The target is a Fis family transcriptional regulator from Bdellovibrionota, or possibly one domain of it.

Target sequence: MMHKNNRVDFVGFTPDAEQKWLVEAEITKLLDRAPGQSSLSAVICSEAEGFSAKIQISSFSNNFEAYSTSIDLYGVMNKIDTELGNQFAAWKRERFRPQVS

Starting nanobody, numbered sequentially along the chain: EVQLVESGGGLVQAGGSLGLSCSASGLTFENYRMGWYRQAPGKQREFVARITTEGKTYYADTVKGRFTISRDNAKNTVYLQMNSLKPEDTAVYYCSSIDKSLDVYWGQGTLVTVSS

Predicted complex (target, then binder):
Amino acid sequence: MMHKNNRVDFVGFTPDAEQKWLVEAEITKLLDRAPGQSSLSAVICSEAEGFSAKIQISSFSNNFEAYSTSIDLYGVMNKIDTELGNQFAAWKRERFRPQVS
Amino acid sequence: EVQLVESGGGLVQAGGSLGLSCSASGLTFENYRMGWYRQAPGKQREFVARITTEGKTYYADTVKGRFTISRDNAKNTVYLQMNSLKPEDTAVYYCSSIDKSLDVYWGQGTLVTVSS
């Protein structure tokens, strides 16, 4: 299944097949949880001791962003998944919150 | 607006040398890690070389000992000196910049063709 308008940049290294698969799998999971018609931009950067990453998700009316660093790519993606999950939950609570007059 | 403009590409014989440069504008150059990437037809873009804000350098295994990245912060320019060129080095070479917030920018690329 093709991902809509996704952009993934690997900076400072050339990912191997396992690294690409891990990142694409996590992006798929994130987009399944994001608002409909969302697009995603990811930058994954090698560091002297590990990786850093930033993932931005944009929809018609909402934007979400997470940044992480870890000694391995799996850790980076797990931390981003947790942070974006918290933002999705907060967005859902605010979306359904009654207006106070 | 950030702009990265590569130059120096061209046709060179195998075993030869070529120097690329990349002029950057619209950014505080000394705060950016700079890199070179390349993409051959039908292949994914691959990392070539990177230089940190402190001047530390990193290279892909396929170019170590043959290519040298350097930077001149006074001229907002990053360089790639390519020696002992092989036909396998034929590609479009892209300059990139990235800061600590992971804002990344790419140049339009310069074609390098290495003939046998």
């Amino acid at each position: 299944m093709m991902h809509k308008n996704n952009r993934v940049d690997f900076v400072g290294f050339t990912p191997d097949a396992e690294q690409k698969w891990l990142v694409e799998a996590e992006i798929t999971k994130l987009l399944d949880r994001a608002p409909g018609q969302s697009s995603l931009s990811a930058v994954i950067c090698s560091e002297a001791e590990g990786f850093s990453a930033k993932i931005q998700i944009s929809s018609f009316s909402n934007n979400f962003e997470a940044y992480s660093t870890s000694i391995d790519l799996y850790g980076v993606m797990n931390k981003i998944d947790t942070e974006l999950g918290n933002q999705f939950a907060a967005w859902k609570r605010e979306r359904f919150r009654p207006q106070v007059s | 607006e950030v702009q990265l403009v590569e130059s120096g590409g061209g046709l060179v014989q195998a075993g030869g040398s070529l120097g690329l440069s990349c002029s950057a504008s619209g950014l505080t150059f000394e705060n950016y890690r700079m890199g070179w990437y390349r993409q051959a037809p039908g292949k994914q873009r691959e990392f070539v070389a990177r230089i940190t804000t402190e001047g530390k350098t990193y290279y892909a295994d396929t170019v170590k000992g043959r290519f040298t990245i350097s930077r001149d912060n006074a001229k907002n320019t990053v360089y790639l000196q390519m020696n002992s060129l092989k036909p396998e080095d034929t590609a479009v070479y892209y300059c990139s910049s990235i800061d600590k917030s992971l804002d990344v920018y790419w140049g339009q690329g310069t074609l390098v063709t290495v003939s046998s």

Every structure described here, and every gain or loss in binding, was estimated by computation rather than measured.

The first candidate carried I98M in the binder's CDR3 and was expected to be a weaker binder than the starting design. I98 had packed against V11 and C45, both on strands of the target, whereas the methionine variant could not be placed on the target with confidence. Methionine is also hydrophobic, but it is longer and more flexible, so this patch may prefer the compact, branched shape of isoleucine.

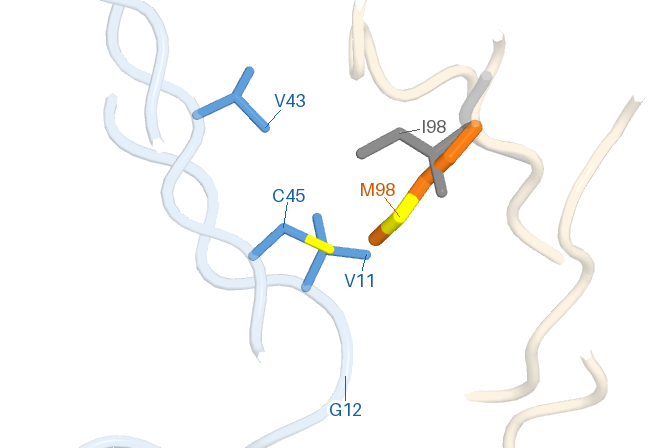
I98M overlaid on the earlier pose near target V11, G12, V43 and C45, with the old side chain in gray, the new one in orange and target residues in blue. These views use one predicted model apiece and draw its polar contacts as dashes; the description keeps to bonds found in a majority of the models.

Next, R33K in CDR1 was paired with L102M in CDR3, and the candidate scored below the starting sequence, which remained the working design. R33 had formed a salt bridge with target E47, and L102 had rested against target V43, S52, A53, K54 and Y67. The substitutions preserved charge and hydrophobicity, respectively, yet no reliable complex emerged. Either could have been responsible.

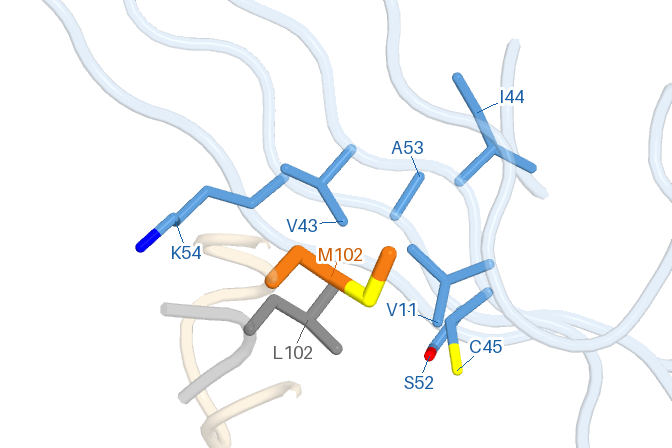
L102M overlaid on the earlier pose, with target V43, C45, S52, A53 and K54.

Combining R50L in CDR2 with I98Y lowered predicted affinity. R50 had lain against target G12 and hydrogen-bonded to target S46, a bond that a leucine side chain cannot make. Tyrosine, meanwhile, put a large ring where I98 had met target V11 and C45. The binding mode became uncertain, and the two effects could not be separated.

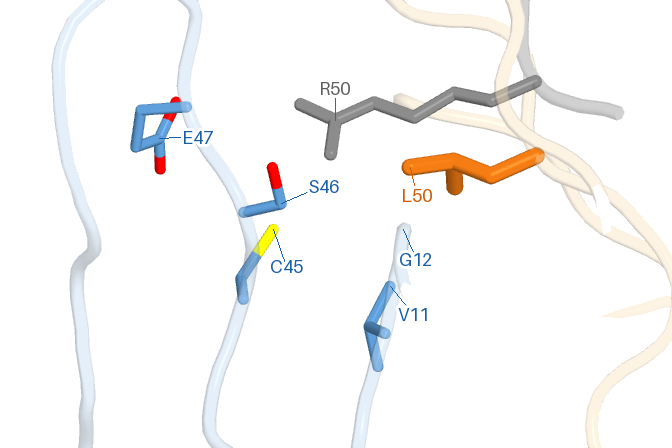
R50L beside target V11, G12, C45, S46 and E47.

A candidate with T52S in CDR2 and S101R in CDR3 underperformed in silico and had no well-defined pose. Binder T52 had made no steady contact, while S101 had hydrogen-bonded through its backbone to target K54. Arginine retains that backbone, but its bulk and positive charge may be unwelcome near a lysine. An indirect effect of T52S was also possible.

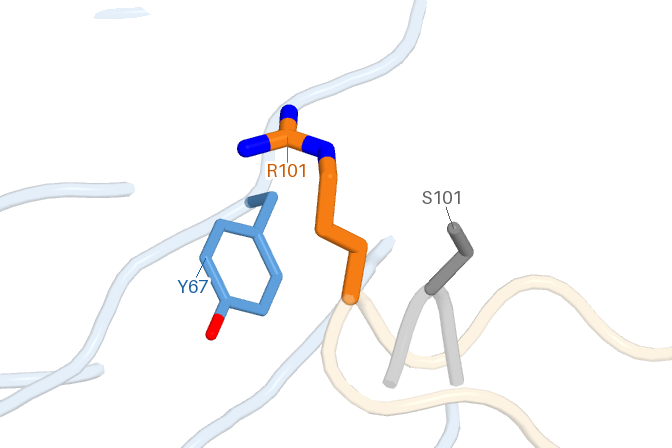
S101R shown with target Y67.

L102F, tested alone, was expected to reduce affinity. Leucine had fitted among target V43, S52, A53, K54 and Y67, and with phenylalanine the model no longer settled on a convincing arrangement. Hydrophobicity alone was apparently insufficient here, and a rigid, flat ring may not have matched the surface.

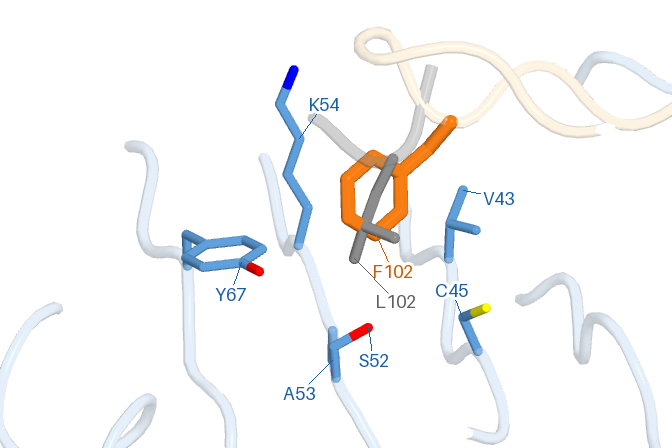
L102F among target V43, C45, S52, A53, K54 and Y67.

With D103E in CDR3, predicted affinity was lower. The binder's aspartate had made a salt bridge with target K54. Glutamate offers the same charge on a side chain one carbon longer, but its contacts could not be established. The result suggested that the reach of the acid mattered as well as its charge.

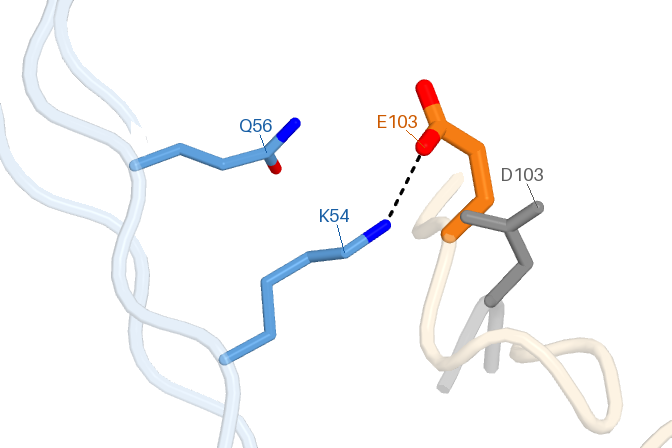
D103E next to target K54 and Q56.

R33S together with L102K gave a candidate expected to bind more weakly, with no dependable pose. Serine gave up the charge that had paired with target E47. Lysine brought a positive charge into the largely nonpolar contact that leucine had made, close to the target's own K54. Both were plausible liabilities, though this candidate isolated neither.

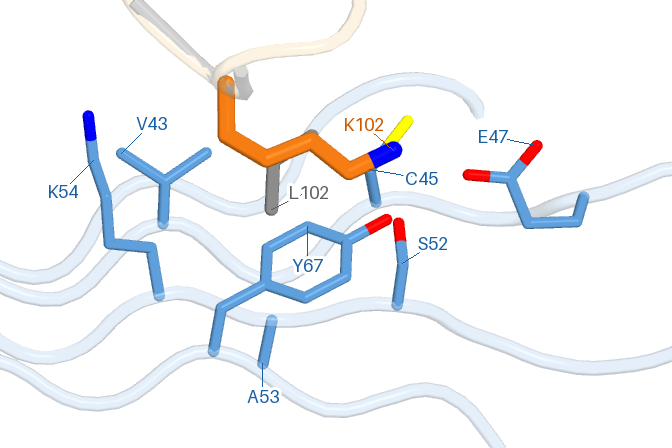
L102K overlaid on the earlier pose, with target V43, E47, S52, A53, K54 and Y67.

The substitution L102I scored below the working design. Isoleucine has the same atoms as leucine but branches closer to the backbone, and that difference was enough to leave the complex unresolved. Taken with L102F, this suggested that the surface formed by target V43, S52, A53, K54 and Y67 selected for leucine's particular shape.

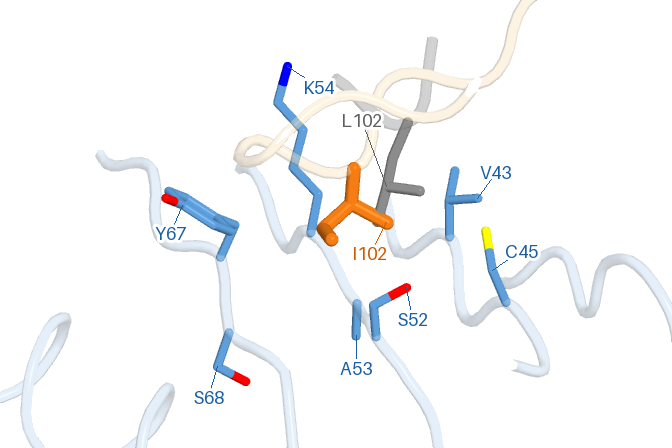
L102I among target V43, C45, S52, A53, K54 and Y67.

V104P, also in CDR3, was expected to give a weaker binder. Valine had packed against target V43, while the proline variant could not be docked reliably. Proline changes the side chain's shape, restricts the backbone and removes an amide hydrogen, any of which might have disturbed this stretch of the loop.

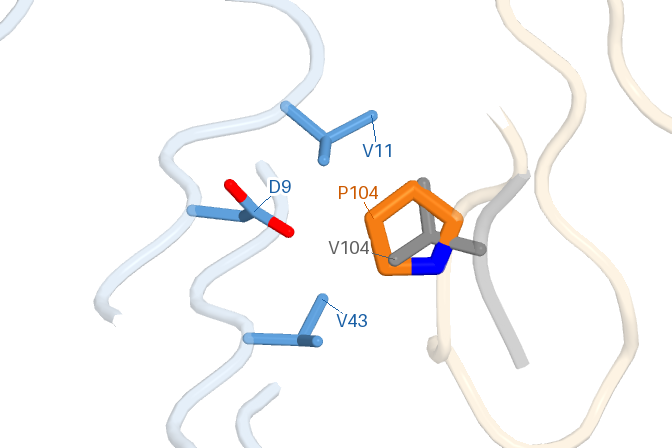
V104P overlaid on the earlier pose near target D9, V11 and V43.

The pair Y58V in CDR2 and V104N underperformed the working design in silico, leaving the binding geometry in doubt. Binder Y58 had only grazed target A48, whereas V104 had made a hydrophobic contact with target V43. A polar asparagine seemed a poor partner for that valine, but a contribution from Y58V could not be excluded.

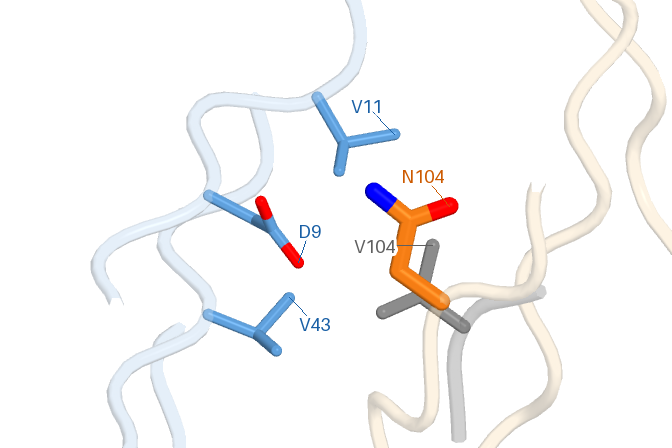
V104N overlaid on the earlier pose near target D9, V11 and V43.

Predicted affinity fell with R50P. Arginine had both packed on target G12 and hydrogen-bonded to target S46. Proline lacks its reach and its hydrogen-bond donors, and may also have strained the binder's backbone. No trustworthy pose was available to distinguish these explanations.

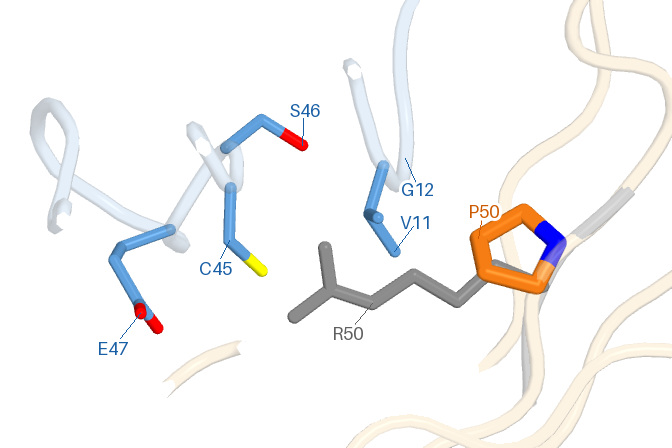
R50P overlaid on the earlier pose, with target V11, G12, C45, S46 and E47.

V104I was expected to reduce affinity. It added just one carbon to the side chain that had touched target V43, yet the variant's placement was uncertain. Since neither proline nor isoleucine had successfully replaced it, valine appeared to offer a fit that left little room for changes in size or shape.

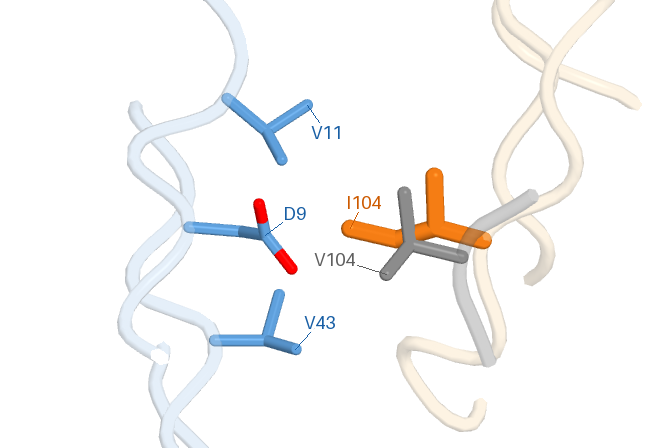
V104I beside target D9, V11 and V43.

The candidate bearing R33Y scored below the working design and yielded no clear complex. Tyrosine can donate a hydrogen bond, but it cannot reproduce the salt bridge from R33 to target E47. This single substitution supported a role for arginine that the paired R33K and R33S candidates had left ambiguous.

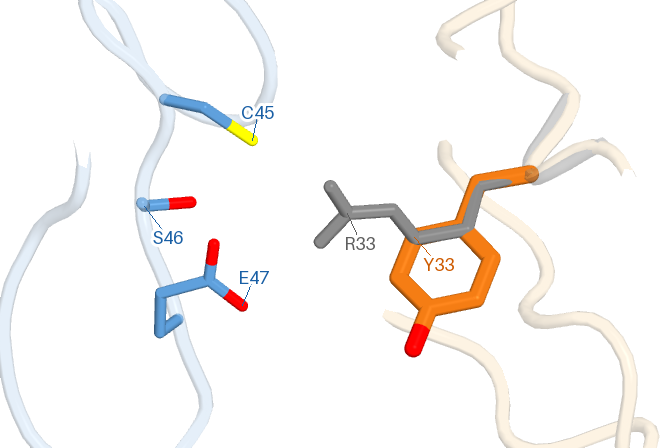
R33Y overlaid on the earlier pose near target C45, S46 and E47.

E30S in CDR1 and K56S in CDR2 were introduced together, and the candidate was expected to be a much stronger binder. Neither position made steady contact with the target before or after, so the contacts did not explain the gain. Replacing two long, charged side chains with serines might have affected the loops or local electrostatics, but neither substitution could be credited alone. Both were carried into the new working design.

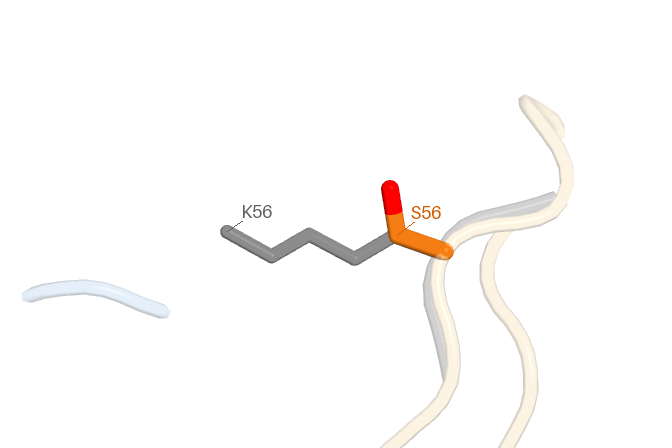
K56S, with no target residue close enough to be drawn.

On that background, Y58Q raised predicted affinity. Tyrosine had brushed target A48, and glutamine instead lightly touched target G12. Binder R50 regained packing against G12, a contact seen in the starting design, while binder L102 lost a contact that it had acquired with target C45. The narrower side chain may have helped R50 settle against the target loop, although the contact changes were modest. Y58Q was retained.

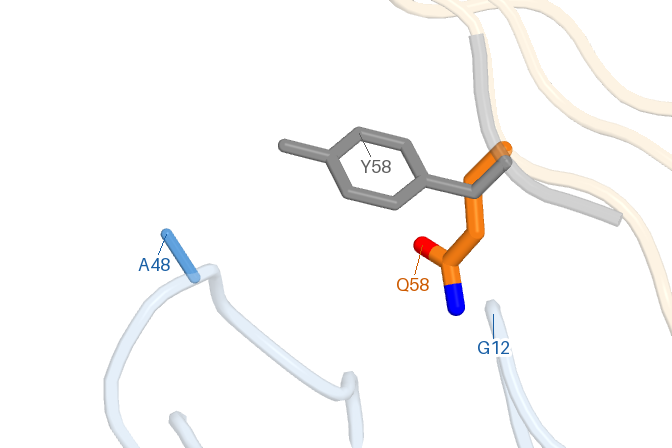
Y58Q shown with target G12 and A48.

Adding D99N in CDR3 produced a candidate that outperformed the working design in silico. Neither aspartate nor asparagine contacted the target steadily, so no direct interaction accounted for the result. The substitution removed a negative charge with little change in size, and might have influenced the loop that presents binder I98 and L102. It joined the working design.

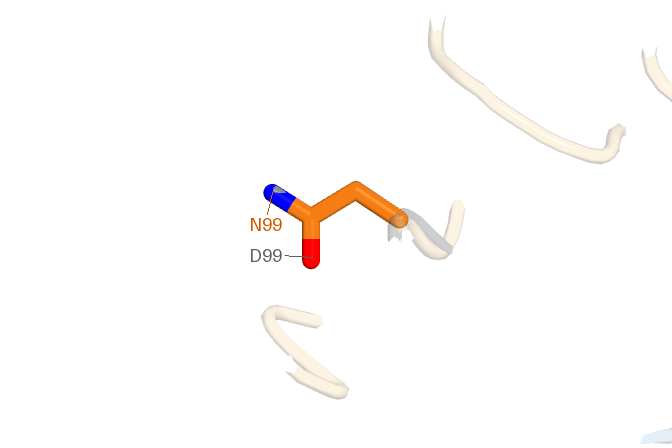
D99N, with no target residue near enough to be shown.

I98H was expected to reduce affinity sharply and was not kept. The isoleucine had still been packed against target V11 and C45, but with histidine there was no credible pose. A polar ring is a poor chemical match for those side chains. Together with I98M, and consistent with the candidate containing I98Y, this pointed to a preference for a compact, branched aliphatic residue.

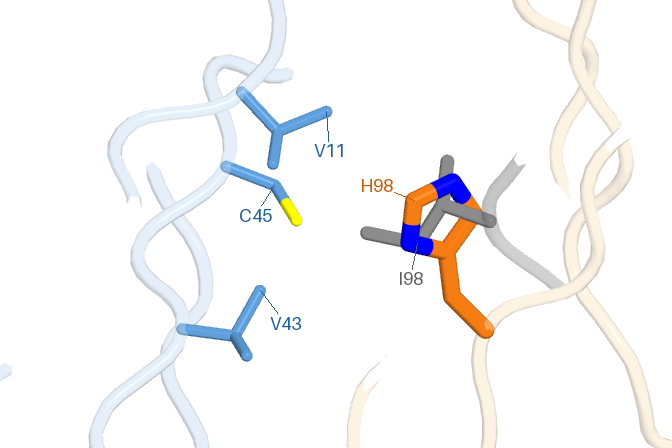
I98H near target V11, V43 and C45.

With R50Y, predicted affinity was lower than that of the working design. Tyrosine preserved the packing on target G12, and binder L102 regained contact with target C45, but arginine's hydrogen bonds to both the side chain and the backbone of target S46 disappeared. Packing apparently did not compensate for those bonds, a reading that also fitted the leucine and proline variants. R50 was kept.

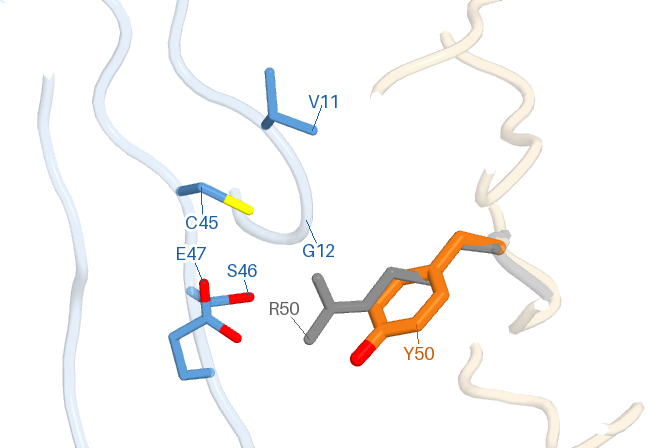
R50Y beside target V11, G12, C45, S46 and E47.

The best design overall therefore carried E30S, K56S, Y58Q and D99N. It scored far above the starting design, and its interface was predicted with confidence.

Final sequence: EVQLVESGGGLVQAGGSLGLSCSASGLTFSNYRMGWYRQAPGKQREFVARITTEGSTQYADTVKGRFTISRDNAKNTVYLQMNSLKPEDTAVYYCSSINKSLDVYWGQGTLVTVSS

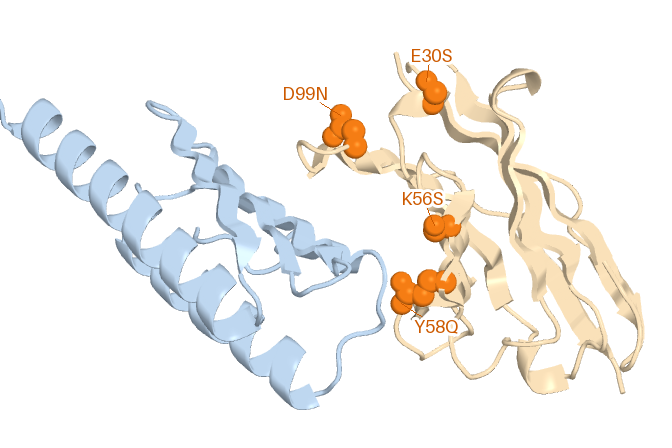
The final complex, with the target in pale blue, the binder in pale orange and the side chains that differ from the start as orange spheres.

For this target, the predictions favored closely fitted aliphatic side chains in CDR3, set against the target's strands. These were isoleucine at binder position 98 against V11 and C45, leucine at 102 against V43, S52, A53, K54 and Y67, and valine at 104 against V43 and D9. Around them, the preferred polar partners were binder R33 for target E47, binder R50 for target S46 and G12, and binder D103 for target K54, which also bonded to the backbone of binder S101.

The binder's framework supplied the rest of the modelled interface. Y37 and F47 covered the target from V11 to T14 with aromatic packing and hydrogen bonds involving the backbone, and W106 packed against and bonded to target D9. Binder Q44 and E46 rested on target T14, with Q44 now bonding to the backbone of target P15 instead of to K20. These framework positions were never varied, so their side-chain preferences remained untested.

The predictions argued against rings at binder positions 98 and 102, proline at 50 or 104, and loss of the arginine at 33 or 50. Even conservative exchanges such as L102I, V104I and D103E were unfavorable. They favored preserving those contacts and placing neutral polar residues at positions with little or no direct contact: serines at 30 and 56 as a pair, glutamine at 58 and asparagine at 99.